# Side-chain swaps in a minibinder against a Zhongshania aldehyde-activating protein

The binder covers a surface of the Zhongshania aldehyde-activating protein formed by an N-terminal strand, its neighbouring loop and strand, and a stretch of short helices and loop further along the chain. The 68-residue binder meets it mainly through helix 3. All structures and binding outcomes here are computed, with no affinity measurement behind them.

Target: MSYKSLGSCPCENVNFSVTLPQALEHYRPRKCDCDFCRHHNASYLSDPNGRLDITSSVTLRASKQGSEQASFLSCPHCQALIAVVYAFPTGLKGAINTALLANPKLLQVAVDVSPKNLSRNDKRIRWNETWFTVSINGLNNFNL

Starting binder: VPPASPELREVARLIEALERTAGPARQYRLVRRLLRAHRNSSDPEVRRLLRLYVRYWRREARAERRRQ

Predicted starting complex, target first:
């Protein structure tokens, strides 16, 4: 059985759906303590057995922060932070900013995490094991 | 983080039930009725949730028609 949750940026140019193996009420978002994520007050949701499908009529803005390997995707019109993604050889993986979900209050209380304490390689291993499979406008291989 | 209102939880449950119903044309019709029934809700998250699902299932219903 799968559970679908929708979301969008505030200007609604960027839309997404998440498909999860469990209902949204079973998830705790992860609140990252890096400078960028703290500035945005960002919490993330992912599941390695789920998927994130992003639909946008406009090209998302992709940026990297400091020495980070992953890319932050934001709406070019309203600047909302959509997701963090990384392109593995097997495909695009990522996590969604939970503030943009249609029903974020159904989530459990966020847990603080400090991924900045991991090596670059250990971060990629963790992402591969915890993040969603991602598509953007039907494509899962994105040059970032 | 304030908890979800009872109205929000009920609407979310109804949407979950609609996801298990017949194809997207019926889902679209029914969620539009639900949006109308909740149009005066004081919870902006209820209205946002329903508006997003109306748009989503409208798009899915159009896609289904094109495949037939």
């Amino acid at each position: 059985m799968s559970y679908k949750s929708l979301g969008s940026c505030p200007c609604e140019n960027v839309n997404f759906s998440v498909t999860l193996p469990q209902a949204l009420e079973h998830y705790r978002p992860r609140k990252c303590d890096c400078d960028f994520c703290r500035h945005h007050n960002a919490s993330y949701l992912s599941d390695p057995n789920g998927r994130l499908d992003i639909t946008s009529s406009v090209t998302l803005r992709a940026s990297k922060q400091g020495s980070e390997q992953a890319s932050f995707l934001s709406c070019p019109h309203c600047q909302a932070l959509i997701a963090v993604v990384y392109a593995f050889p097997t495909g695009l993986k990522g996590a969604i900013n939970t503030a943009l979900l249609a029903n974020p209050k159904l989530l459990q209380v966020a847990v603080d995490v400090s991924p900045k304490n991991l090596s670059r390689n250990d971060k990629r291993i963790r992402w591969n094991e915890t993040w969603f499979t991602v598509s953007i406008n039907g494509l899962n291989n994105f040059n970032l | 983080v304030p908890p979800a209102s009872p109205e929000l939880r009920e609407v979310a449950r109804l949407i979950e039930a609609l996801e298990r119903t017949a194809g997207p044309a019926r889902q679209y019709r029914l969620v539009r009725r639900l949006l109308r029934a909740h149009r005066n809700s004081s919870d902006p998250e209820v209205r946002r949730l329903l508006r997003l699902y109306v748009r989503y299932w409208r798009r899915e219903a159009r896609a289904e028609r094109r495949r037939q």

Each step makes one swap in the binder and is compared with the incumbent, the best design so far.

## Helix 3 and the N-terminal strand

Step 1 is Tyr56Lys, replacing a ring that rests on target Lys4 and Leu6. As far as predicted binding goes, the swap is detrimental. The binder has no reliable modelled placement, perhaps because a positive charge is unwelcome beside target Lys4.

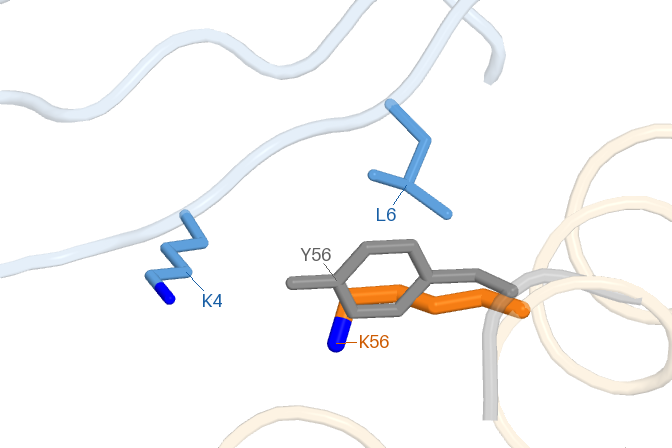
Tyr56Lys with target Lys4 and Leu6; in close-ups the old side chain is gray, the new one orange and target residues blue. Only one of the repeated predictions is pictured each time, with dashes for its possible hydrogen bonds; the discussion ignores those that don't recur across predictions.

Step 2, Leu52Ile, changes a residue lying against target Gly7 and Ala102. The complex is predicted to be more stable, and this design becomes the incumbent. Ile52 keeps both contacts and adds target Leu6 and Ser8, suggesting that branching near the backbone fits this strand better. Elsewhere, binder Pro2 gains a backbone hydrogen bond to target Lys105, while binder Tyr53 loses its bond to the target Lys4 backbone.

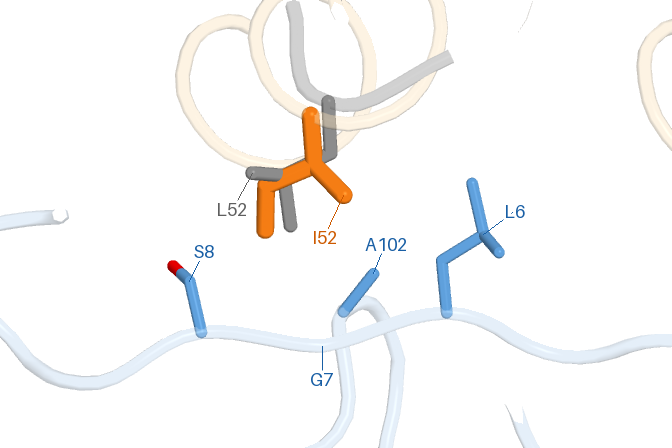
Leu52Ile with target Leu6, Gly7, Ser8 and Ala102.

## Around target residues 100 to 106

In step 3, Leu8Tyr replaces a helix 1 residue that only grazes target Asn103. Relative to the incumbent, the variant is expected to bind worse. Tyr8 hydrogen-bonds to the backbone of target Ala102, a gain that leaves the decline unexplained.

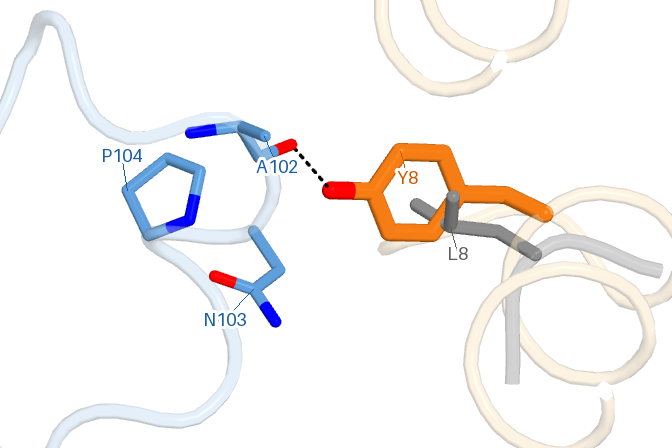
Leu8Tyr with target Ala102, Asn103 and Pro104.

Step 4, Arg48Met, removes a side chain that hydrogen-bonds to the backbone of target Ser8, Leu100 and Leu101. The swap renders the modelled binder far less potent, and its position on the target becomes uncertain. Methionine has no side-chain donors, so it presumably cannot tie these two target segments together as arginine does.

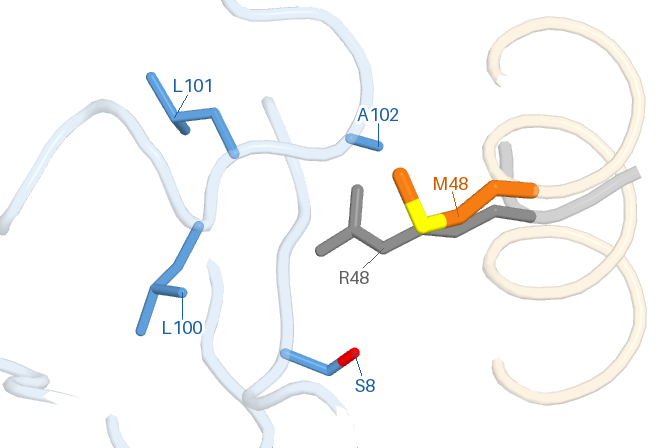
Arg48Met with target Ser8, Leu100, Leu101 and Ala102.

Step 5 is Pro2Trp, in the binder's N-terminal loop, where the backbone bonds to target Lys105. Predicted affinity is lower than the incumbent's. That bond survives and the large ring finds no new partner, so the contacts offer no clear cause.

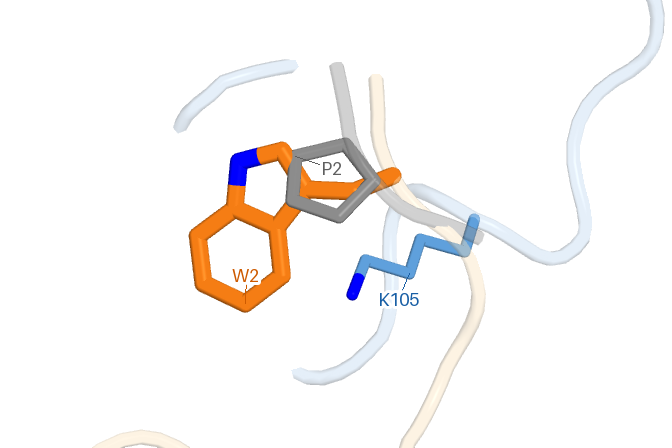
Pro2Trp with target Lys105.

## Helices 1 and 3 and the N-terminal loop

Step 6, Glu16Leu, alters a helix 1 residue close to the like-charged target Glu25. For predicted binding, the swap is severely detrimental. Leu16 holds no lasting contact with the target. Removing an apparent repulsion might be expected to help, and the contacts do not show why it hurts.

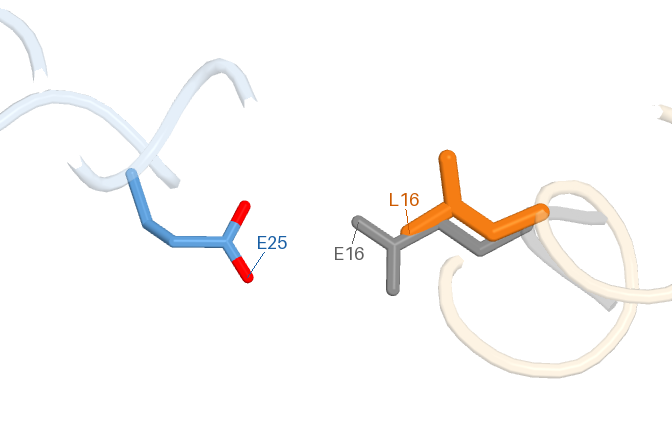
Glu16Leu with target Glu25.

In step 7, Leu49Met changes a helix 3 residue resting on target Ala102. With this swap the computed complex is more stable, and it is carried forward with Ile52. Met49 touches target Asn103 as well as Ala102, probably because its longer, flexible chain follows the loop further. Binder Arg51 also settles against target Glu12, while binder Ala4 leaves target Lys105.

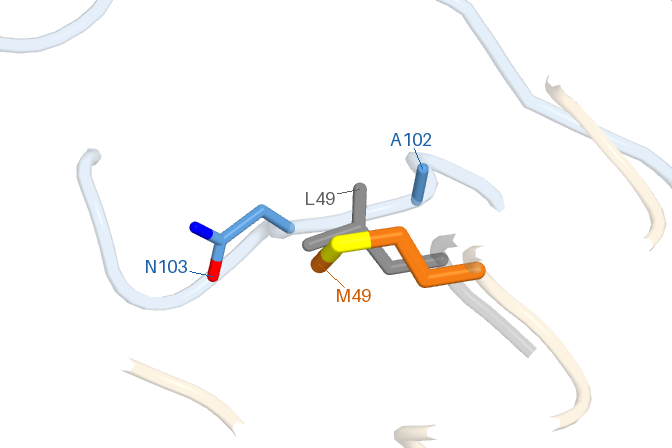
Leu49Met with target Ala102 and Asn103.

Step 8, Pro2Ser, returns to the residue whose backbone bonds to target Lys105. The variant is predicted to bind worse than the incumbent. Ser2 bonds to that lysine through its side chain instead, and binder Ala4 and Glu45 pack against it too, while binder Arg51 loses its packing on target Glu12. These mixed changes give no clear reason.

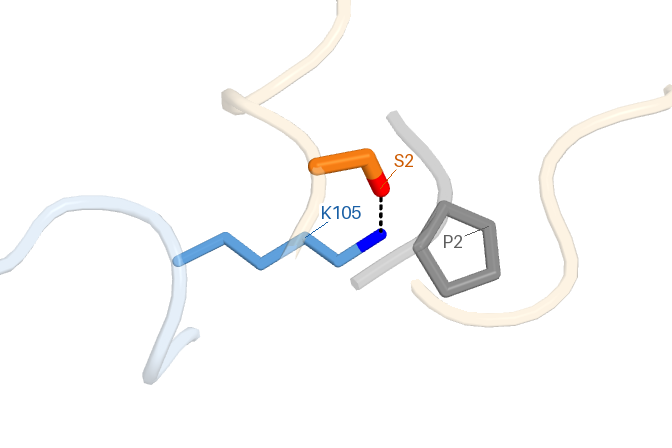
Pro2Ser with target Lys105.

Step 9 applies Leu8Tyr to the incumbent carrying Met49, in which Leu8 has no stable target contact. The swap makes the modelled binder far more potent, and Tyr8 joins the incumbent. Its ring lies against target Asn103, Lys105 and Leu106, and it hydrogen-bonds to the Lys105 backbone. Binder Ala4 and Glu45 now pack against target Lys105, and binder Ala12 against target Leu106, although some contacts with the target's N-terminal region lapse. Only Leu49Met separates this background from that of step 3, so Met49 probably lets the ring settle in a more useful place.

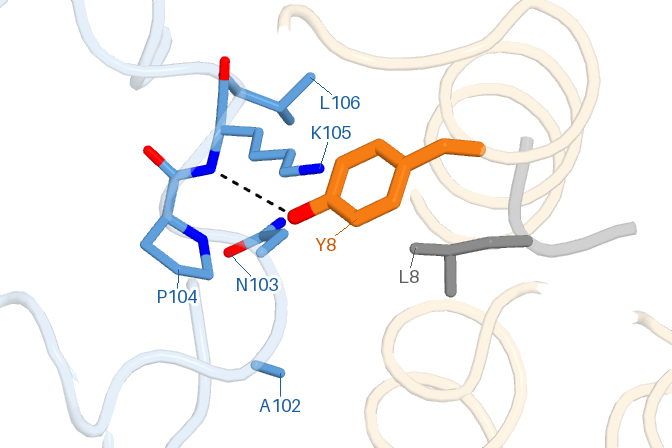
Leu8Tyr with target Ala102, Asn103, Pro104, Lys105 and Leu106.

Step 10 is Trp57Tyr, at a helix 3 position that does not engage the target. Computed affinity is similar, and the incumbent stays. Tyr57 also makes no steady contact, which probably explains the tolerance.

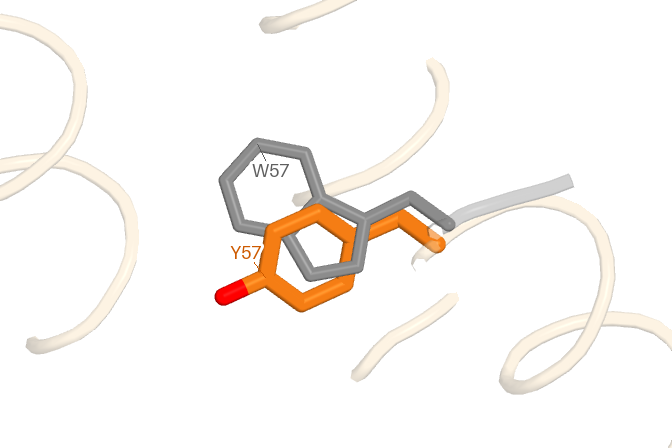
Trp57Tyr, with no target residue near enough to draw.

Step 11, Ala12Ile, enlarges a helix 1 residue that touches target Leu106. In terms of predicted binding, this is strongly detrimental. Ile12 still touches Leu106, but binder Tyr8 loses both that residue and its bond to the target Lys105 backbone. Binder Tyr53 also loses its bond to the target Leu6 backbone. The extra bulk appears to crowd the tyrosine at position 8 out of place.

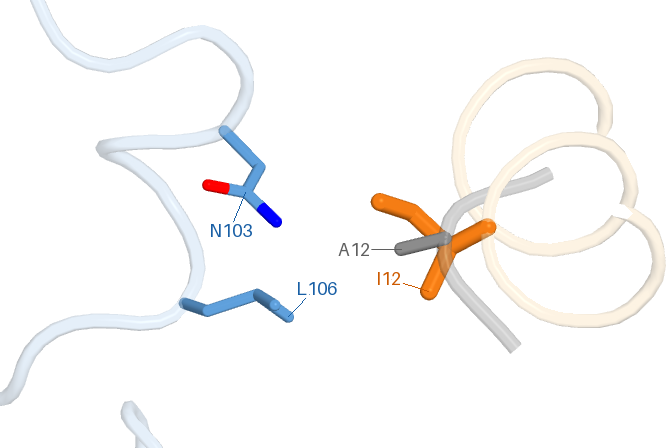
Ala12Ile with target Asn103 and Leu106.

In step 12, Tyr56Lys is applied where Tyr56 hydrogen-bonds to target Lys4 and leans on target Leu6. The resulting complex is expected to be less stable. Lys56 retains only the Leu6 contact, and as in step 1, repulsion from target Lys4 is a plausible cause.

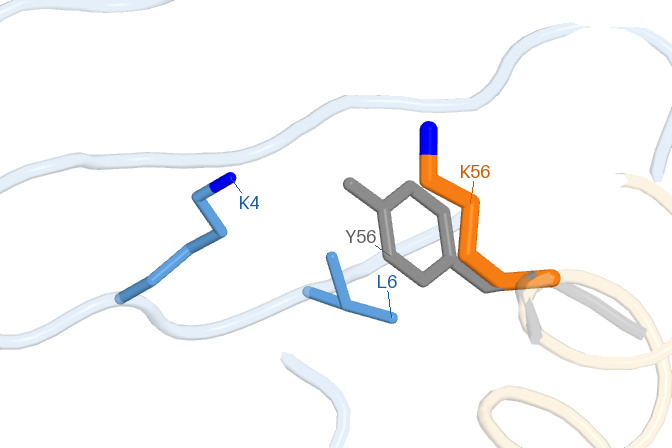
Tyr56Lys with target Lys4 and Leu6.

Step 13 repeats Pro2Ser, now that Pro2 only brushes target Lys105. The variant is predicted to bind about as well as the incumbent, and is not kept. Ser2 bonds to the lysine through both backbone and side chain, but such bonds on an exposed loop may be worth little against competing water.

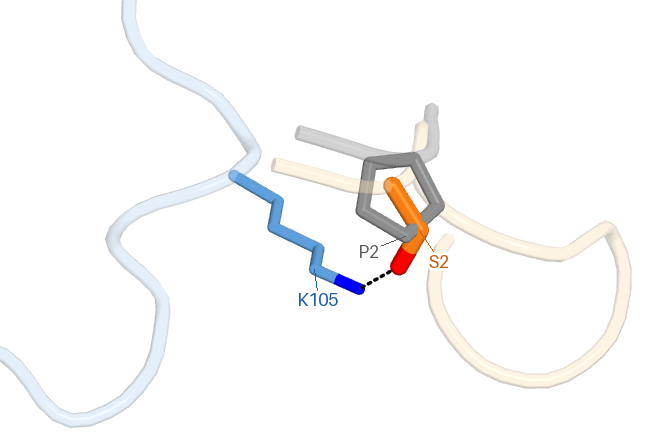
Pro2Ser with target Lys105.

## The target-facing side of helix 3

Step 14, Tyr53Leu, replaces a residue that contacts target Leu6 and Ala102 and hydrogen-bonds to the Leu6 backbone. The swap leaves the binder far less potent in the prediction. Leu53 merely packs against Leu6, and binder Tyr56 trades its bond to target Lys4 for simple packing. Leucine probably lacks both the reach to bridge the two target segments and the hydroxyl to secure the strand.

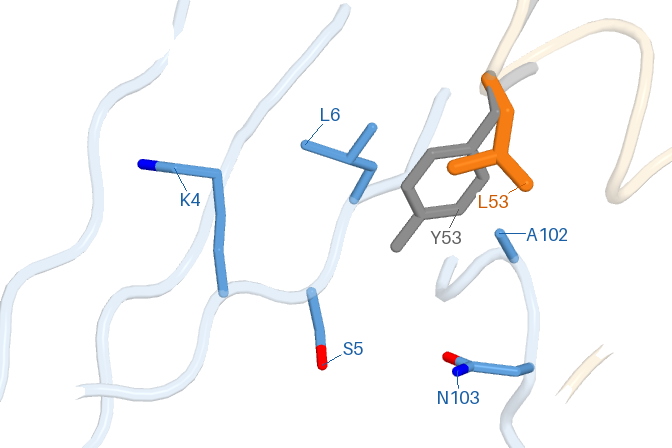
Tyr53Leu with target Lys4, Ser5, Leu6, Ala102 and Asn103.

Step 15 is Tyr56Ile, again at the tyrosine that engages target Lys4 and Leu6. Predicted affinity is similar, so Tyr56 remains. Ile56 touches target Leu6 and Asn15, while binder Arg48 shifts one backbone bond from target Ser8 to Ala99 and binder Glu45 loses its salt bridge to target Lys105. The bond to target Lys4 thus seems dispensable, which points to charge or poorer packing as lysine's problem here.

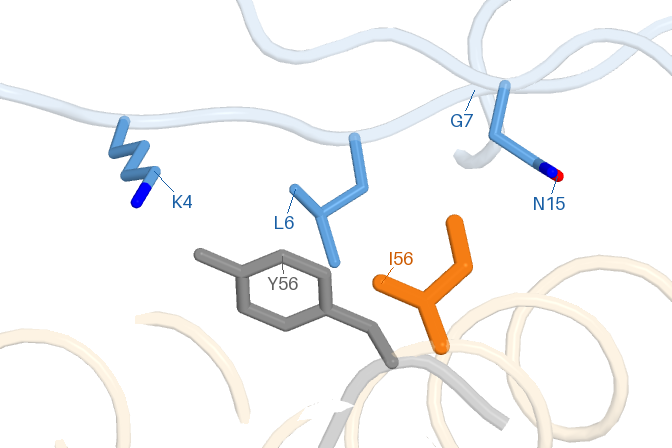
Tyr56Ile with target Lys4, Leu6, Gly7 and Asn15.

Step 16, Arg48Gln, alters the residue bonded to the backbone of target Ser8, Leu100 and Leu101. The swap is highly detrimental to predicted binding. Gln48 forms no persistent target contact. Taken with step 4, this suggests that polarity alone is insufficient and the site needs arginine's length and multiple donors.

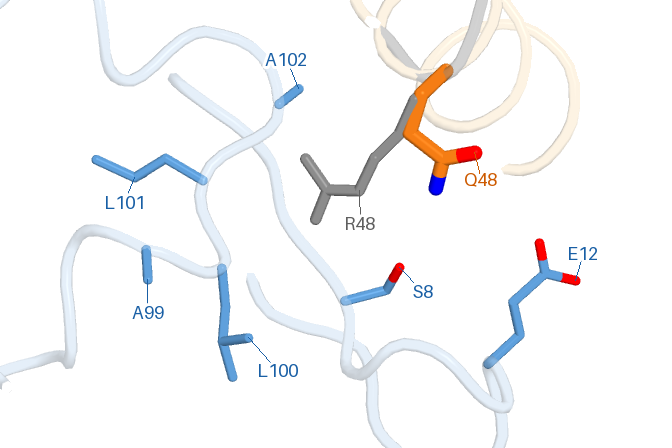
Arg48Gln with target Ser8, Glu12, Ala99, Leu100, Leu101 and Ala102.

In step 17, Arg55Ile replaces a side chain that lies along target Glu12, forms a salt bridge with it and hydrogen-bonds to target Asn15. The modelled complex is less stable. Ile55 hardly reaches Glu12, and binder Tyr8 loses touch with target Leu106. Binder Arg51 comes to rest on Glu12 but apparently cannot make up for the missing polar bonds.

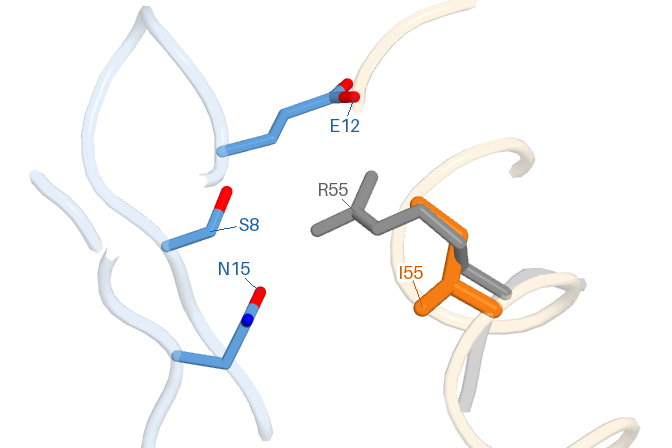
Arg55Ile with target Ser8, Glu12 and Asn15.

## The loop after helix 1

Step 18 is Ala22Glu, at a position with no regular target contact. The variant is expected to bind about the same, and the incumbent stands. Glu22 likewise stays clear of the target, so its charge probably has little to act on.

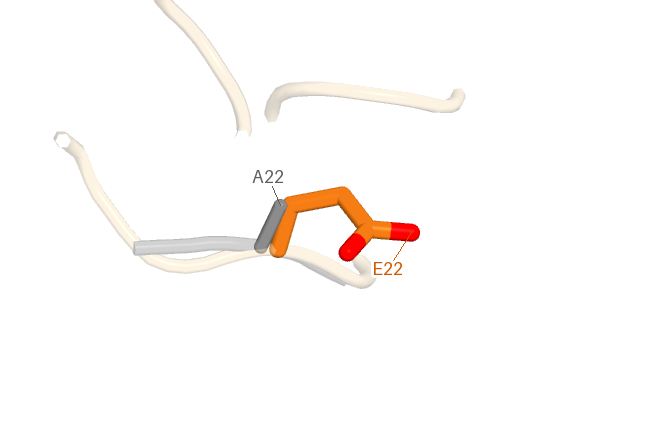
Ala22Glu, with no target residue near enough to draw.

## What the target wants

The best design is that of step 9, carrying Leu52Ile, Leu49Met and Leu8Tyr. It is predicted to bind far better than the start, with a confidently modelled interface.

Final binder: VPPASPEYREVARLIEALERTAGPARQYRLVRRLLRAHRNSSDPEVRRMLRIYVRYWRREARAERRRQ

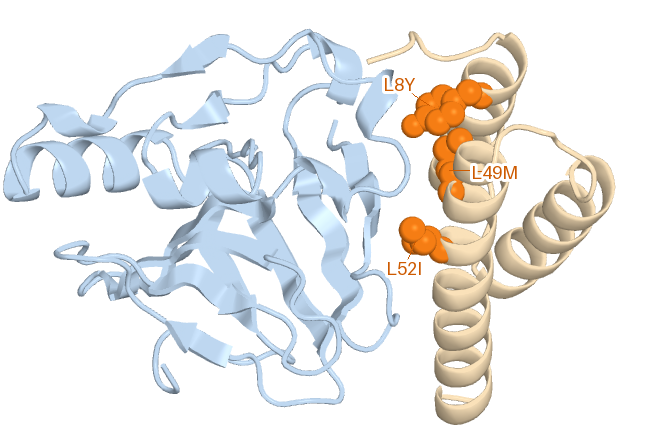
The final complex, with the target pale blue, the binder pale orange and side chains that differ from the start as orange spheres.

The predictions favor a binder that bridges the target's N-terminal strand and its segment from Leu100 to Leu106. Binder Arg48 and Tyr53 each reach both, hydrogen-bonding to target backbone, and replacing either carries a large predicted cost. Binder Ile52 supplies branched hydrophobic packing on the strand, Met49 gives flexible cover over target Ala102 and Asn103, and Arg55 provides positive charge for target Glu12. Alongside Met49, the predictions favor tyrosine at binder position 8, with a small residue at 12 to leave it room against target Leu106.

Binder position 56 accepts tyrosine or isoleucine against target Leu6, but lysine is disfavored. The predictions also argue against bulk at 12 and against leucine in place of Glu16, despite the nearby target Glu25. The swaps tried at binder positions 2, 22 and 57 bring no predicted gain, even where they add hydrogen bonds.